# Fitting a minibinder to an ascorbate transporter subunit

A lone methionine sits on a loop beside the lysines and isoleucines of an otherwise helical binding site. The target is subunit IIB of a PTS ascorbate transporter from Vallitalea, or possibly one domain of it. Every structure and binding outcome described here is computed rather than measured.

Target sequence: MIRILSICGNGMGTSTIIKIKVKGICKKLGIDVVVDSCSAGEAASFTSNTDLIITTPEWGKMIRYPEGTVLITLVNLMDEKTLTDKLVNTVKENFPDEIN

Starting binder, 93 residues: SPEEERLMRELLRMMEEFLREADRFIDELEGVSSVDDLSVEEHDFVYRFLVLHQMMMEGAARYGSPPARLLRSFQATRAFQRMRRLLRRLIGW

Computed backbone of the complex, before any changes:
């Protein structure tokens, strides 16, 4: 099981959209996931129990998270193709035991 | 402006695709208890709906009319109203 956190600036709509897409990708891959979303201001409350963070490059540079937490950044969080490619590659590289 | 015209063309295309598929997918979604039980195709359909609505809201904020009129017209459709109730139940939307 992979615990994934989606972080955006102030908008909750983008985090929800990412959450739905990530759940769909992981279902297609047969990967068991828990997906949460939060604003960047809330991130400190969530990052200690997270395996993988998805956010923008700007927030990725600002957010503090534990060693071992994997980070995916996208310039455009609405870019479905890039999100899919990065998520697939990152899971294969960092969580191979979770792939069924 | 050329940018607004391109946006309106894309929004109309996306809305047409959504409305063409809506009856089948919405019927399927009404029988679902959790977002985790959606098929891959149903996840993709929900994702595309959310993106369309978000783009309409951003277009309305940036350009006013015509995107604001399109948004109101979309929100008035039965398909939208059914989706709003479903997504409120499934993901709190």
């Amino acid at each position: 099981m992979i615990r994934i956190l989606s972080i955006c600036g102030n908008g909750m709509g983008t985090s929800t959209i990412i959450k739905i897409k990530v759940k769909g990708i992981c279902k297609k891959l047969g990967i068991d996931v828990v997906v949460d979303s939060c604003s960047a201001g809330e991130a400190a409350s969530f990052t200690s129990n997270t395996d993988l963070i998805i956010t923008t490059p700007e927030w990725g540079k600002m957010i503090r998270y534990p060693e071992g937490t994997v980070l995916i950044t996208l310039v455009n969080l609405m870019d479905e193709k890039t999100l899919t490619d990065k998520l697939v590659n990152t899971v294969k590289e960092n969580f191979p035991d979770e792939i069924n | 402006s050329p940018e607004e015209e391109r946006l309106m063309r894309e929004l109309l295309r996306m809305m047409e695709e959504f409305l063409r598929e809506a009856d089948r997918f919405i019927d399927e979604l009404e029988g679902v208890s959790s977002v985790d039980d959606l098929s891959v195709e149903e996840h993709d359909f929900v994702y595309r709906f959310l993106v369309l609505h978000q783009m309409m809201m951003e277009g309305a904020a940036r350009y006013g009319s015509p995107p604001a009129r399109l948004l109101r017209s979309f929100q008035a459709t039965r398909a939208f109203q059914r989706m709003r109730r479903l997504l409120r139940r499934l993901i709190g939307w």

Each variant is made from the baseline, the best design so far, and compared with it. All mutations are in the binder.

## Asp36Asn/Val51Leu

Problem: What follows when loop residue Asp36 becomes asparagine and Val51, in helix 2, becomes leucine?

Solution: Predicted affinity falls, and the variant cannot be placed reliably on the target. In the baseline, Asp36 forms a salt bridge with target Lys23 and a backbone hydrogen bond to Lys27, while Val51 touches target Met78. Either the lost charge or the added bulk could be responsible.

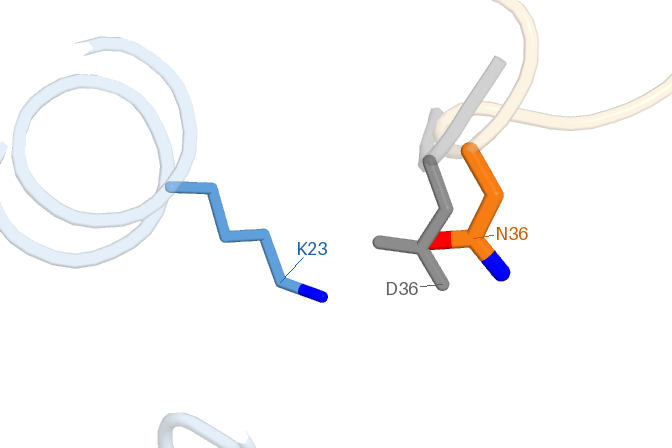
Asp36Asn near target Lys23, with the old side chain gray, the new one orange and target residues blue, as in all close-ups. Throughout, dashed lines are the polar contacts of just the one model drawn; the text goes by what most predictions agree on, which may be fewer bonds.

## Tyr47Trp

Problem: How does tryptophan fare in place of Tyr47, in helix 2?

Solution: Computed binding goes down, with no dependable model of the complex. Tyr47 lies against target Ile17, Lys21 and Glu80. Tryptophan is still aromatic, but its larger ring system and lack of a hydroxyl may suit this partly charged surface less well.

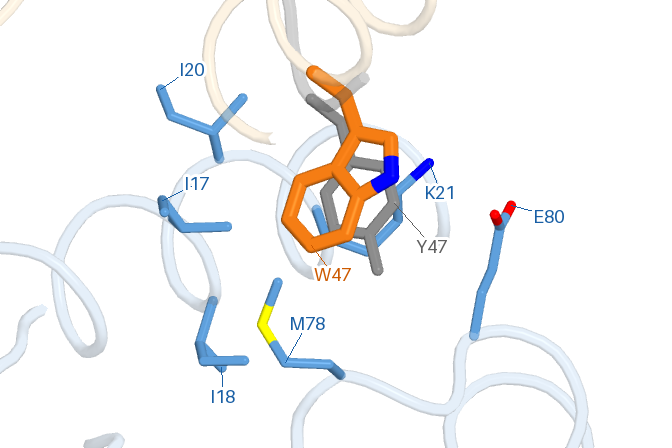
Tyr47Trp among target Ile17, Ile20, Lys21, Met78 and Glu80.

## Tyr47Asn

Problem: What does a small polar residue do at the same position?

Solution: The predicted effect is negative, and the binding arrangement becomes uncertain. Asparagine probably cannot cover target Ile17, Lys21 and Glu80 as the ring does. Since larger and smaller replacements both lose, tyrosine's particular shape seems to matter.

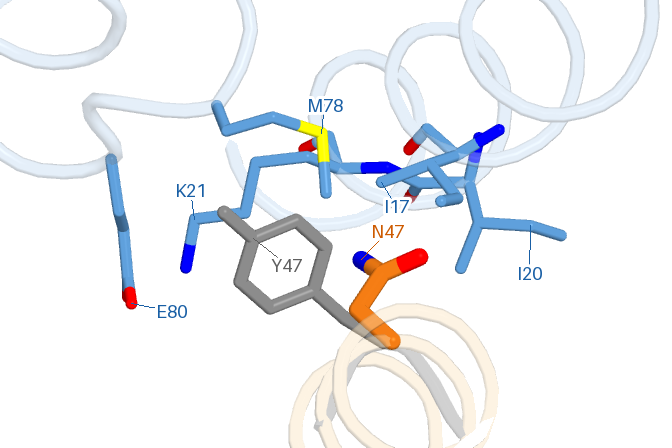
Tyr47Asn, superimposed on the baseline, with target Ile17, Ile20, Lys21, Met78 and Glu80.

## Asp44Leu

Problem: What happens when Asp44, in helix 2, becomes hydrophobic?

Solution: Predicted affinity falls, and no clear complex emerges. Asp44 pairs with target Lys21 but also sits near the like-charged target Glu80. Leucine removes both attraction and repulsion, and it is probably a poor neighbour for these charged groups.

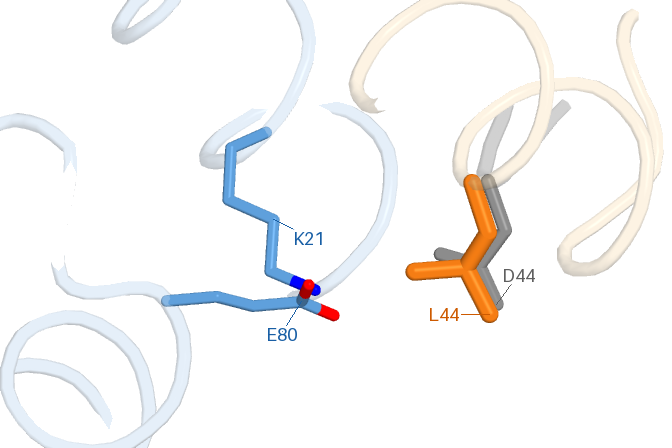
Asp44Leu beside target Lys21 and Glu80.

## Asp44Asn/Leu50Phe

Problem: How does helix 2 respond to an amide at 44 and an aromatic ring at 50?

Solution: Computed binding goes down, leaving the binder's placement in doubt. Asparagine keeps aspartate's size but cannot form its salt bridge with target Lys21. Phenylalanine may crowd target Ile17 and Ile20, where Leu50 rests. The two effects cannot be separated.

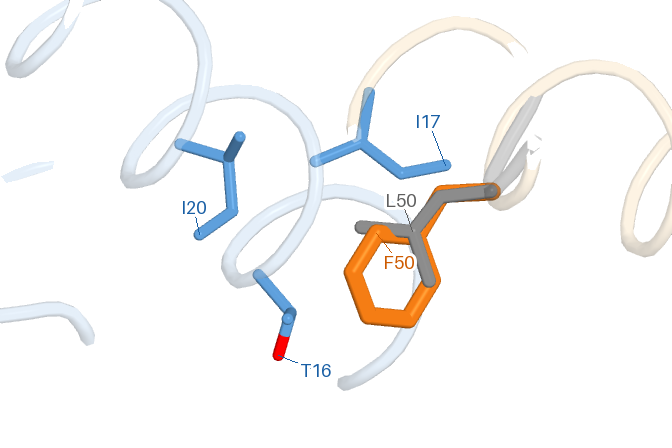
Leu50Phe, superimposed on the baseline, with target Thr16, Ile17 and Ile20.

## Val40Leu

Problem: What comes of lengthening Val40, early in helix 2, to leucine?

Solution: The predicted effect is negative, with no trustworthy docking. Val40 nestles against target Lys27 and Lys28, whose hydrocarbon stems offer a nonpolar surface. Leucine is also nonpolar, so size or branching is the likely difficulty.

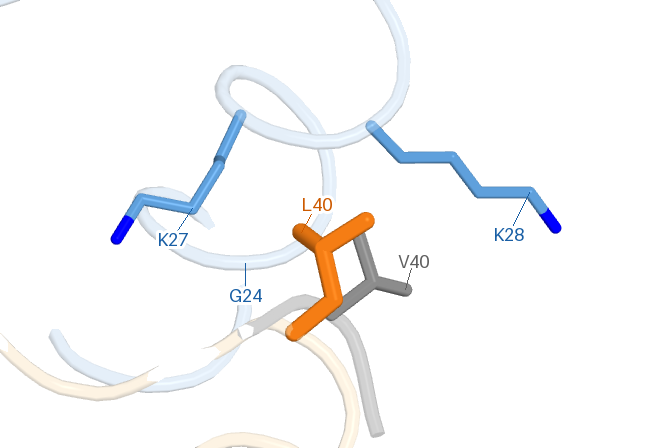
Val40Leu near target Gly24, Lys27 and Lys28.

## Asp36Gln/Gln54Met

Problem: What results from glutamine at loop position 36 and methionine at 54, in helix 2?

Solution: Predicted affinity falls, and the complex is poorly defined. Glutamine gives up the charge that Asp36 offers target Lys23. Methionine could in principle suit target Ile17, which Gln54 touches, but its own effect is hidden in the pair.

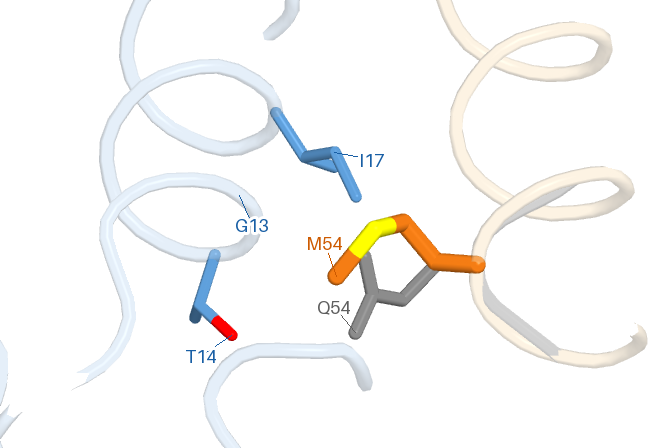
Gln54Met, superimposed on the baseline, with target Gly13, Thr14 and Ile17.

## Asp44Gln/Tyr47Ala

Problem: What happens with glutamine and alanine on neighbouring turns of helix 2?

Solution: Down goes computed binding, and the variant finds no convincing position. Glutamine lacks Asp44's charge for target Lys21, and alanine removes the ring covering target Ile17, Lys21 and Glu80. Both losses are plausible causes.

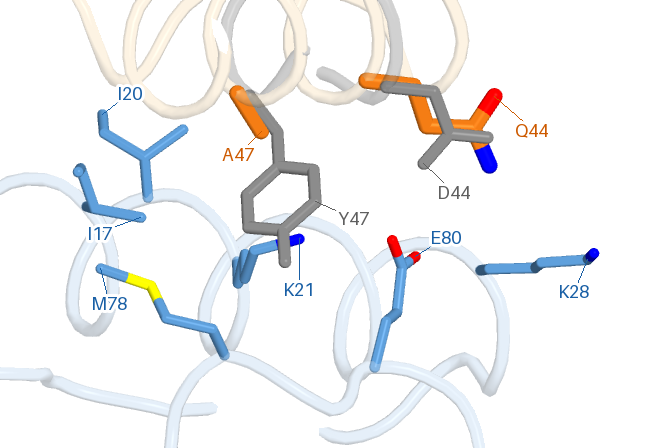
Asp44Gln/Tyr47Ala with target Ile17, Ile20, Lys21, Lys28, Met78 and Glu80.

## Met83Gln

Problem: What does glutamine do in place of Met83, in helix 4?

Solution: Predicted affinity stays about the same. Neither side chain makes lasting contact with the target, which probably explains the tolerance. The baseline keeps Met83.

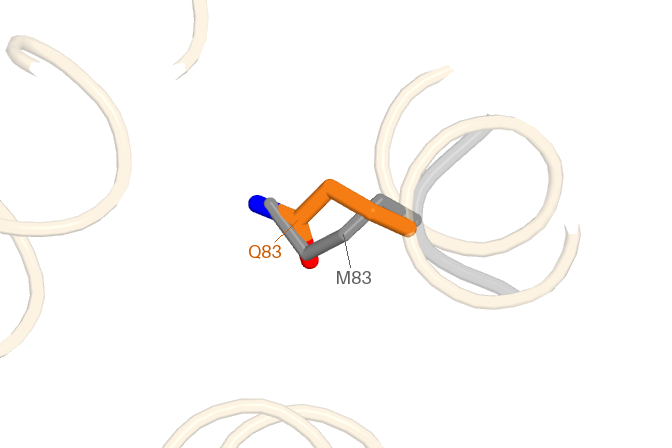
Met83Gln, with no target residue close enough to draw.

## Val40Thr/Asp44Glu

Problem: How do two conservative mutations in helix 2 fare together?

Solution: Their predicted effect is negative, and the modelled complex is unreliable. Threonine puts a hydroxyl where Val40 meets target Lys27 and Lys28. Glutamate keeps the charge for target Lys21, but its extra length could misplace that charge or bring it nearer target Glu80. Either mutation may be at fault.

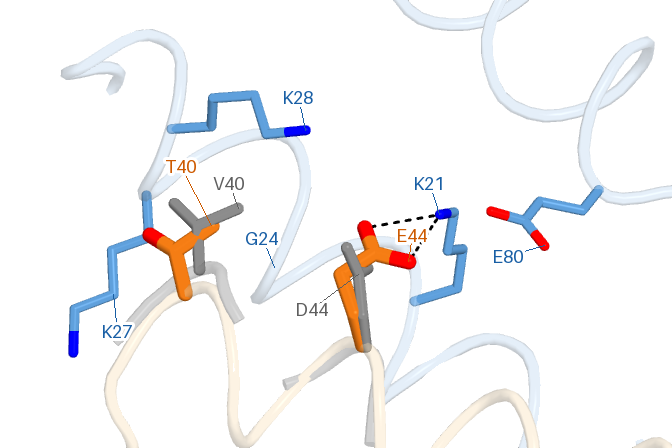
Val40Thr/Asp44Glu with target Lys21, Gly24, Lys27, Lys28 and Glu80.

## Phe25Met/Leu38Phe

Problem: What follows from methionine at 25, in helix 1, and phenylalanine at loop position 38?

Solution: Computed binding is essentially unchanged, so neither mutation is kept. Position 25 stays off the interface. Phe38 retains the backbone hydrogen bond to target Lys27, an interaction that needs no particular side chain. Asp36 loses its own backbone bond to that lysine and Ile91 leaves target Ile20, with little apparent net cost.

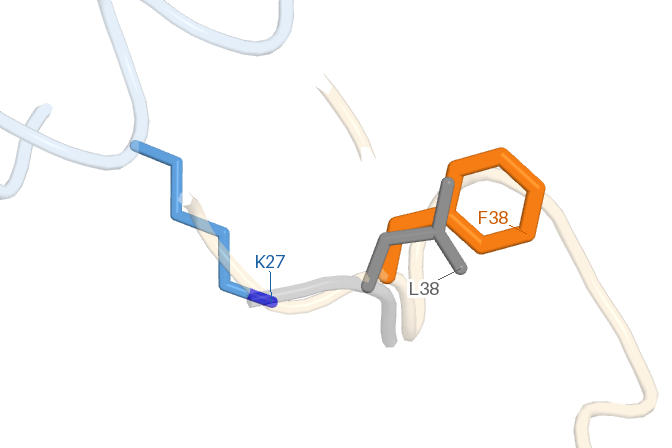
Leu38Phe beside target Lys27.

## Val35Glu

Problem: What happens when loop residue Val35 becomes glutamate?

Solution: Predicted affinity rises, and this variant becomes the baseline. Valine only leans on target Lys23. Glutamate preserves that contact and adds a salt bridge, which probably explains the gain: its stem can lie along the lysine while its carboxylate meets the charged tip.

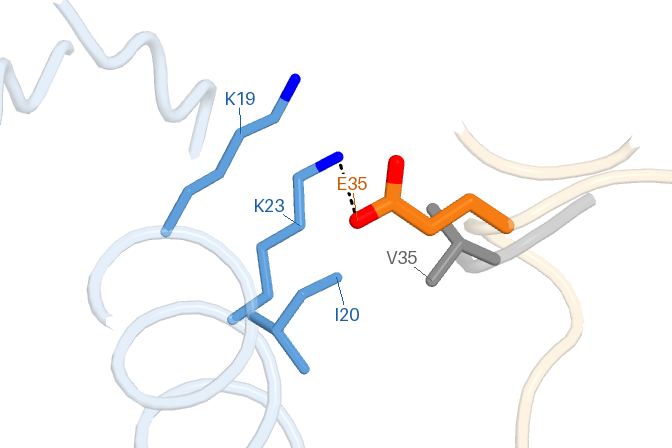
Val35Glu near target Lys19, Ile20 and Lys23.

## Ile91Phe

Problem: How does phenylalanine fare in place of Ile91, in helix 4?

Solution: Computed binding goes down sharply, and the binder has no well-defined placement. Ile91 rests on target Ile20. This contact disappears at little cost in Phe25Met/Leu38Phe, so the rigid ring probably does more than remove it, perhaps crowding the interface or the binder's own helices.

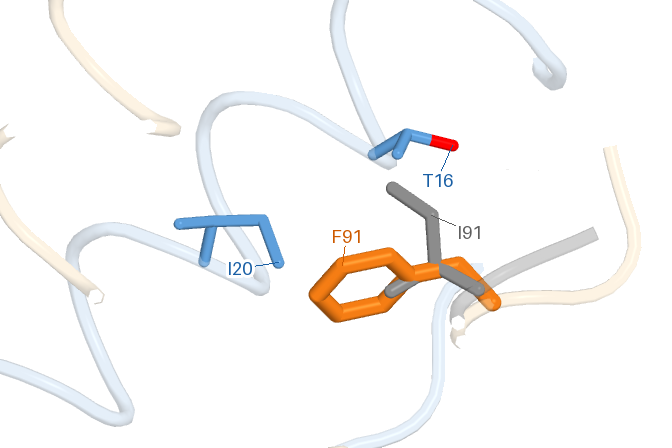
Ile91Phe near target Thr16 and Ile20.

## Glu35His/Val40Thr

Problem: What results from histidine at loop position 35 with threonine at 40?

Solution: The predicted effect is strongly negative, with no credible complex. Histidine cannot replace Glu35's salt bridge to target Lys23, and threonine again brings polarity to Val40's contact with target Lys27 and Lys28. Both may contribute.

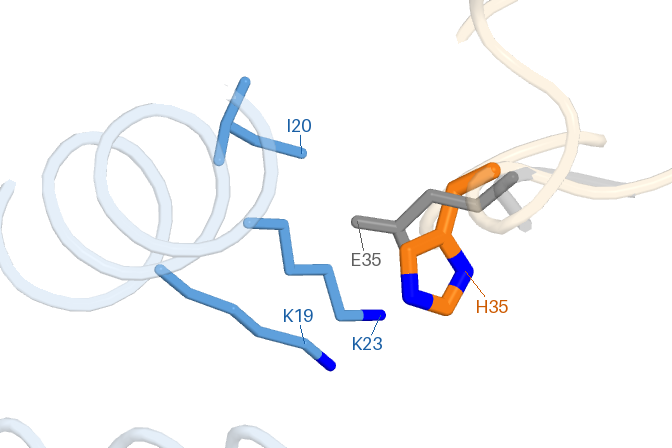
Glu35His, superimposed on the baseline, with target Lys19, Ile20 and Lys23.

## Glu35Asn/Leu38Met

Problem: How does the loop respond to asparagine at 35 and methionine at 38?

Solution: Predicted affinity falls, and the docking is uncertain. Asparagine lacks Glu35's charge for target Lys23. Methionine should still allow Leu38's backbone bond to target Lys27, so position 35 is the likelier cause, though this is not isolated.

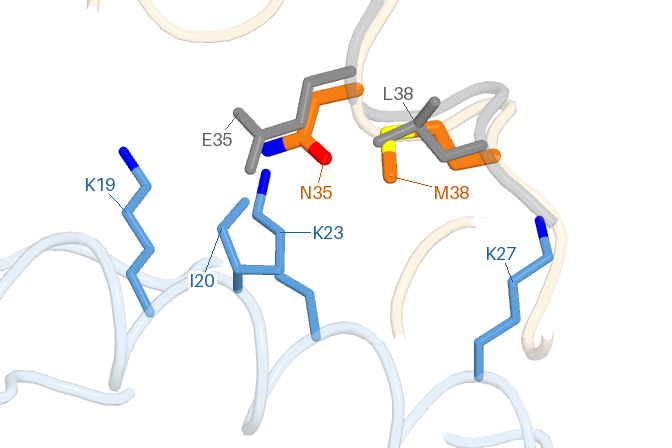
Glu35Asn/Leu38Met with target Lys19, Ile20, Lys23 and Lys27.

## Gly31Lys/His43Tyr

Problem: What comes of lysine at 31, in helix 1, and tyrosine at 43, in helix 2?

Solution: Computed binding goes up by a large margin, and both mutations join Glu35 in the baseline. His43 covers target Lys23 and Gly24, while Tyr43 also reaches Lys27. Glycine, having no side chain, plausibly leaves room for a ring to lie between the lysine stems. Position 31 makes no lasting target contact before or after, but lysine may steady the helix, so the credit cannot be assigned. The gain comes despite Tyr47 losing a hydrogen bond to the backbone of target Met78.

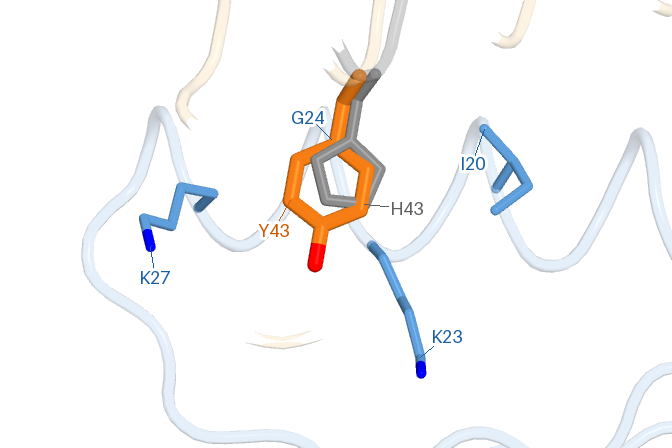
His43Tyr with target Ile20, Lys23, Gly24 and Lys27.

## Met57Arg/Pro66Arg

Problem: What do arginines do at 57, in helix 2, and 66, in helix 3?

Solution: Predicted affinity falls steeply. Neither position holds the target before or after, yet the interface shifts. Binder Glu35 and Asp36 lose their salt bridges to target Lys23, and Ile91 leaves target Ile20. Instead, binder Glu30 meets target Thr16, while binder Ser33 touches target Ile20 and makes a backbone hydrogen bond to Lys23. The mutations seem to act indirectly, perhaps through the binder's shape.

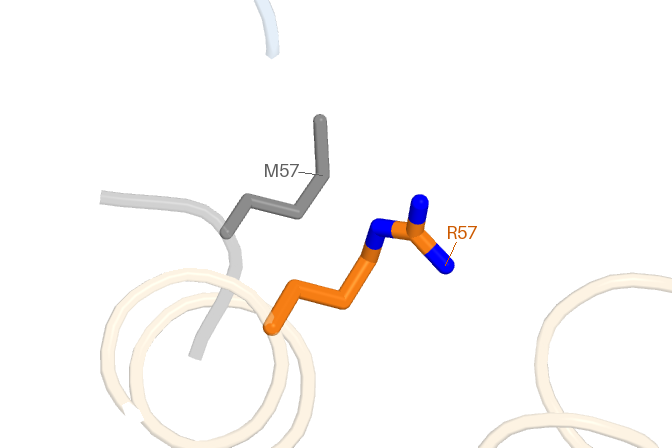
Met57Arg, with no target residue close enough to draw.

## Leu50Ile/Val51Tyr

Problem: What happens with isoleucine at 50 and tyrosine at 51, in helix 2?

Solution: The predicted effect is large and negative. Leu50 spans target Ile17 and Ile20, whereas isoleucine reaches only Ile17. Tyr51 touches target Met78 as valine does, and binder Trp93 gains contact with target Thr16. Poorer cover of Ile20 or extra bulk at 51 could explain the loss.

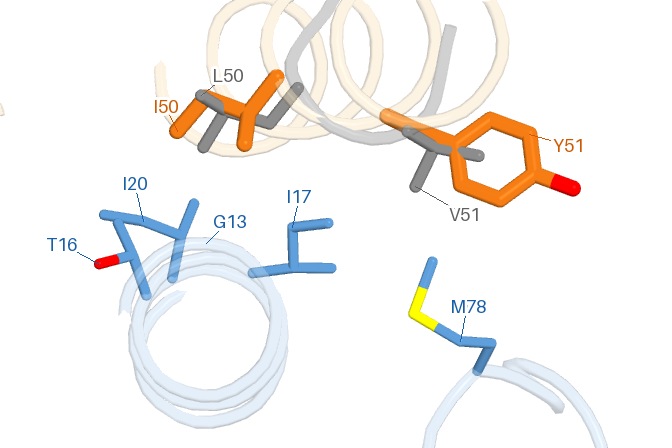
Leu50Ile/Val51Tyr with target Gly13, Thr16, Ile17, Ile20 and Met78.

## Met15Arg/Met57Arg

Problem: How does arginine at 57 fare when paired with arginine at 15, in helix 1?

Solution: Computed binding holds roughly level, and the baseline stands. Both positions remain off the interface. Tolerance of Arg57 here suggests that the earlier loss stems from Pro66Arg or from that particular combination.

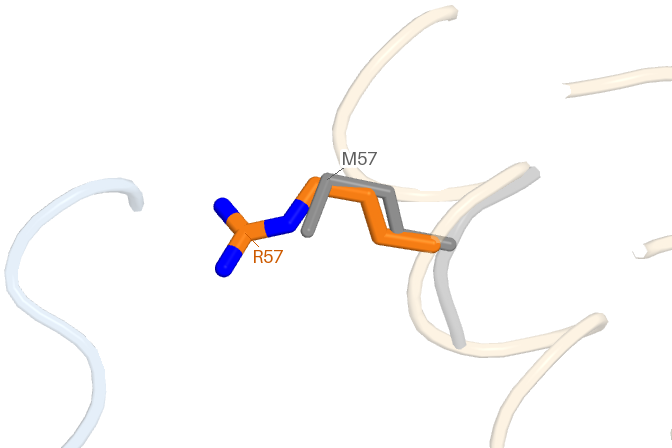
Met57Arg in the Met15Arg/Met57Arg variant, with no target residue close enough to draw.

## What the target wants

The best design is Gly31Lys/Val35Glu/His43Tyr. Its predicted affinity is far above that of the starting binder, and its interface is modelled with confidence.

Final sequence: SPEEERLMRELLRMMEEFLREADRFIDELEKVSSEDDLSVEEYDFVYRFLVLHQMMMEGAARYGSPPARLLRSFQATRAFQRMRRLLRRLIGW

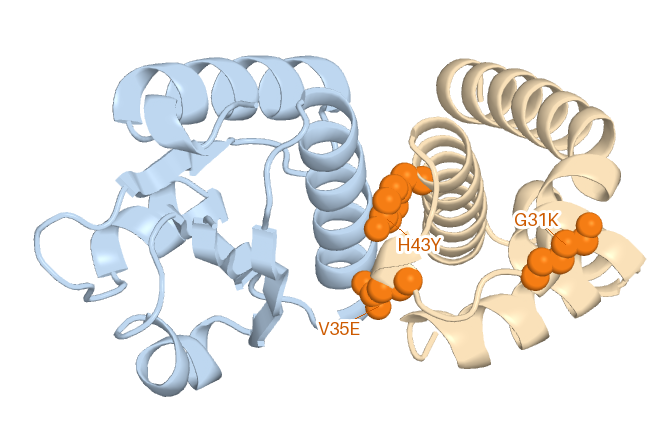
The final complex, with the target pale blue, the binder pale orange and the side chains that differ from the start as orange spheres.

The predictions favor an acidic binder loop, with Glu35 and Asp36 paired to target Lys23. Position 38 bonds to target Lys27 through the backbone and appears more forgiving.

Along binder helix 2, they favor compact Val40 against target Lys27 and Lys28, Tyr43 over target Gly24 (tested only together with Lys31), and Tyr47 across target Ile17, Lys21 and Glu80. Aspartate remains the preferred residue at 44, although the final model shows it near target Glu80 without its earlier salt bridge. Binder Val46, Leu50 and Ile91 supply aliphatic cover for target Ile20, Leu50 and Gln54 meet target Ile17, and Val51 meets target Met78.

The models argue against removing the loop's negative charges, replacing Tyr47, or enlarging positions 40 and 91. Evidence from paired mutations also counsels caution with bulk at 50 and 51 and with replacing Pro66.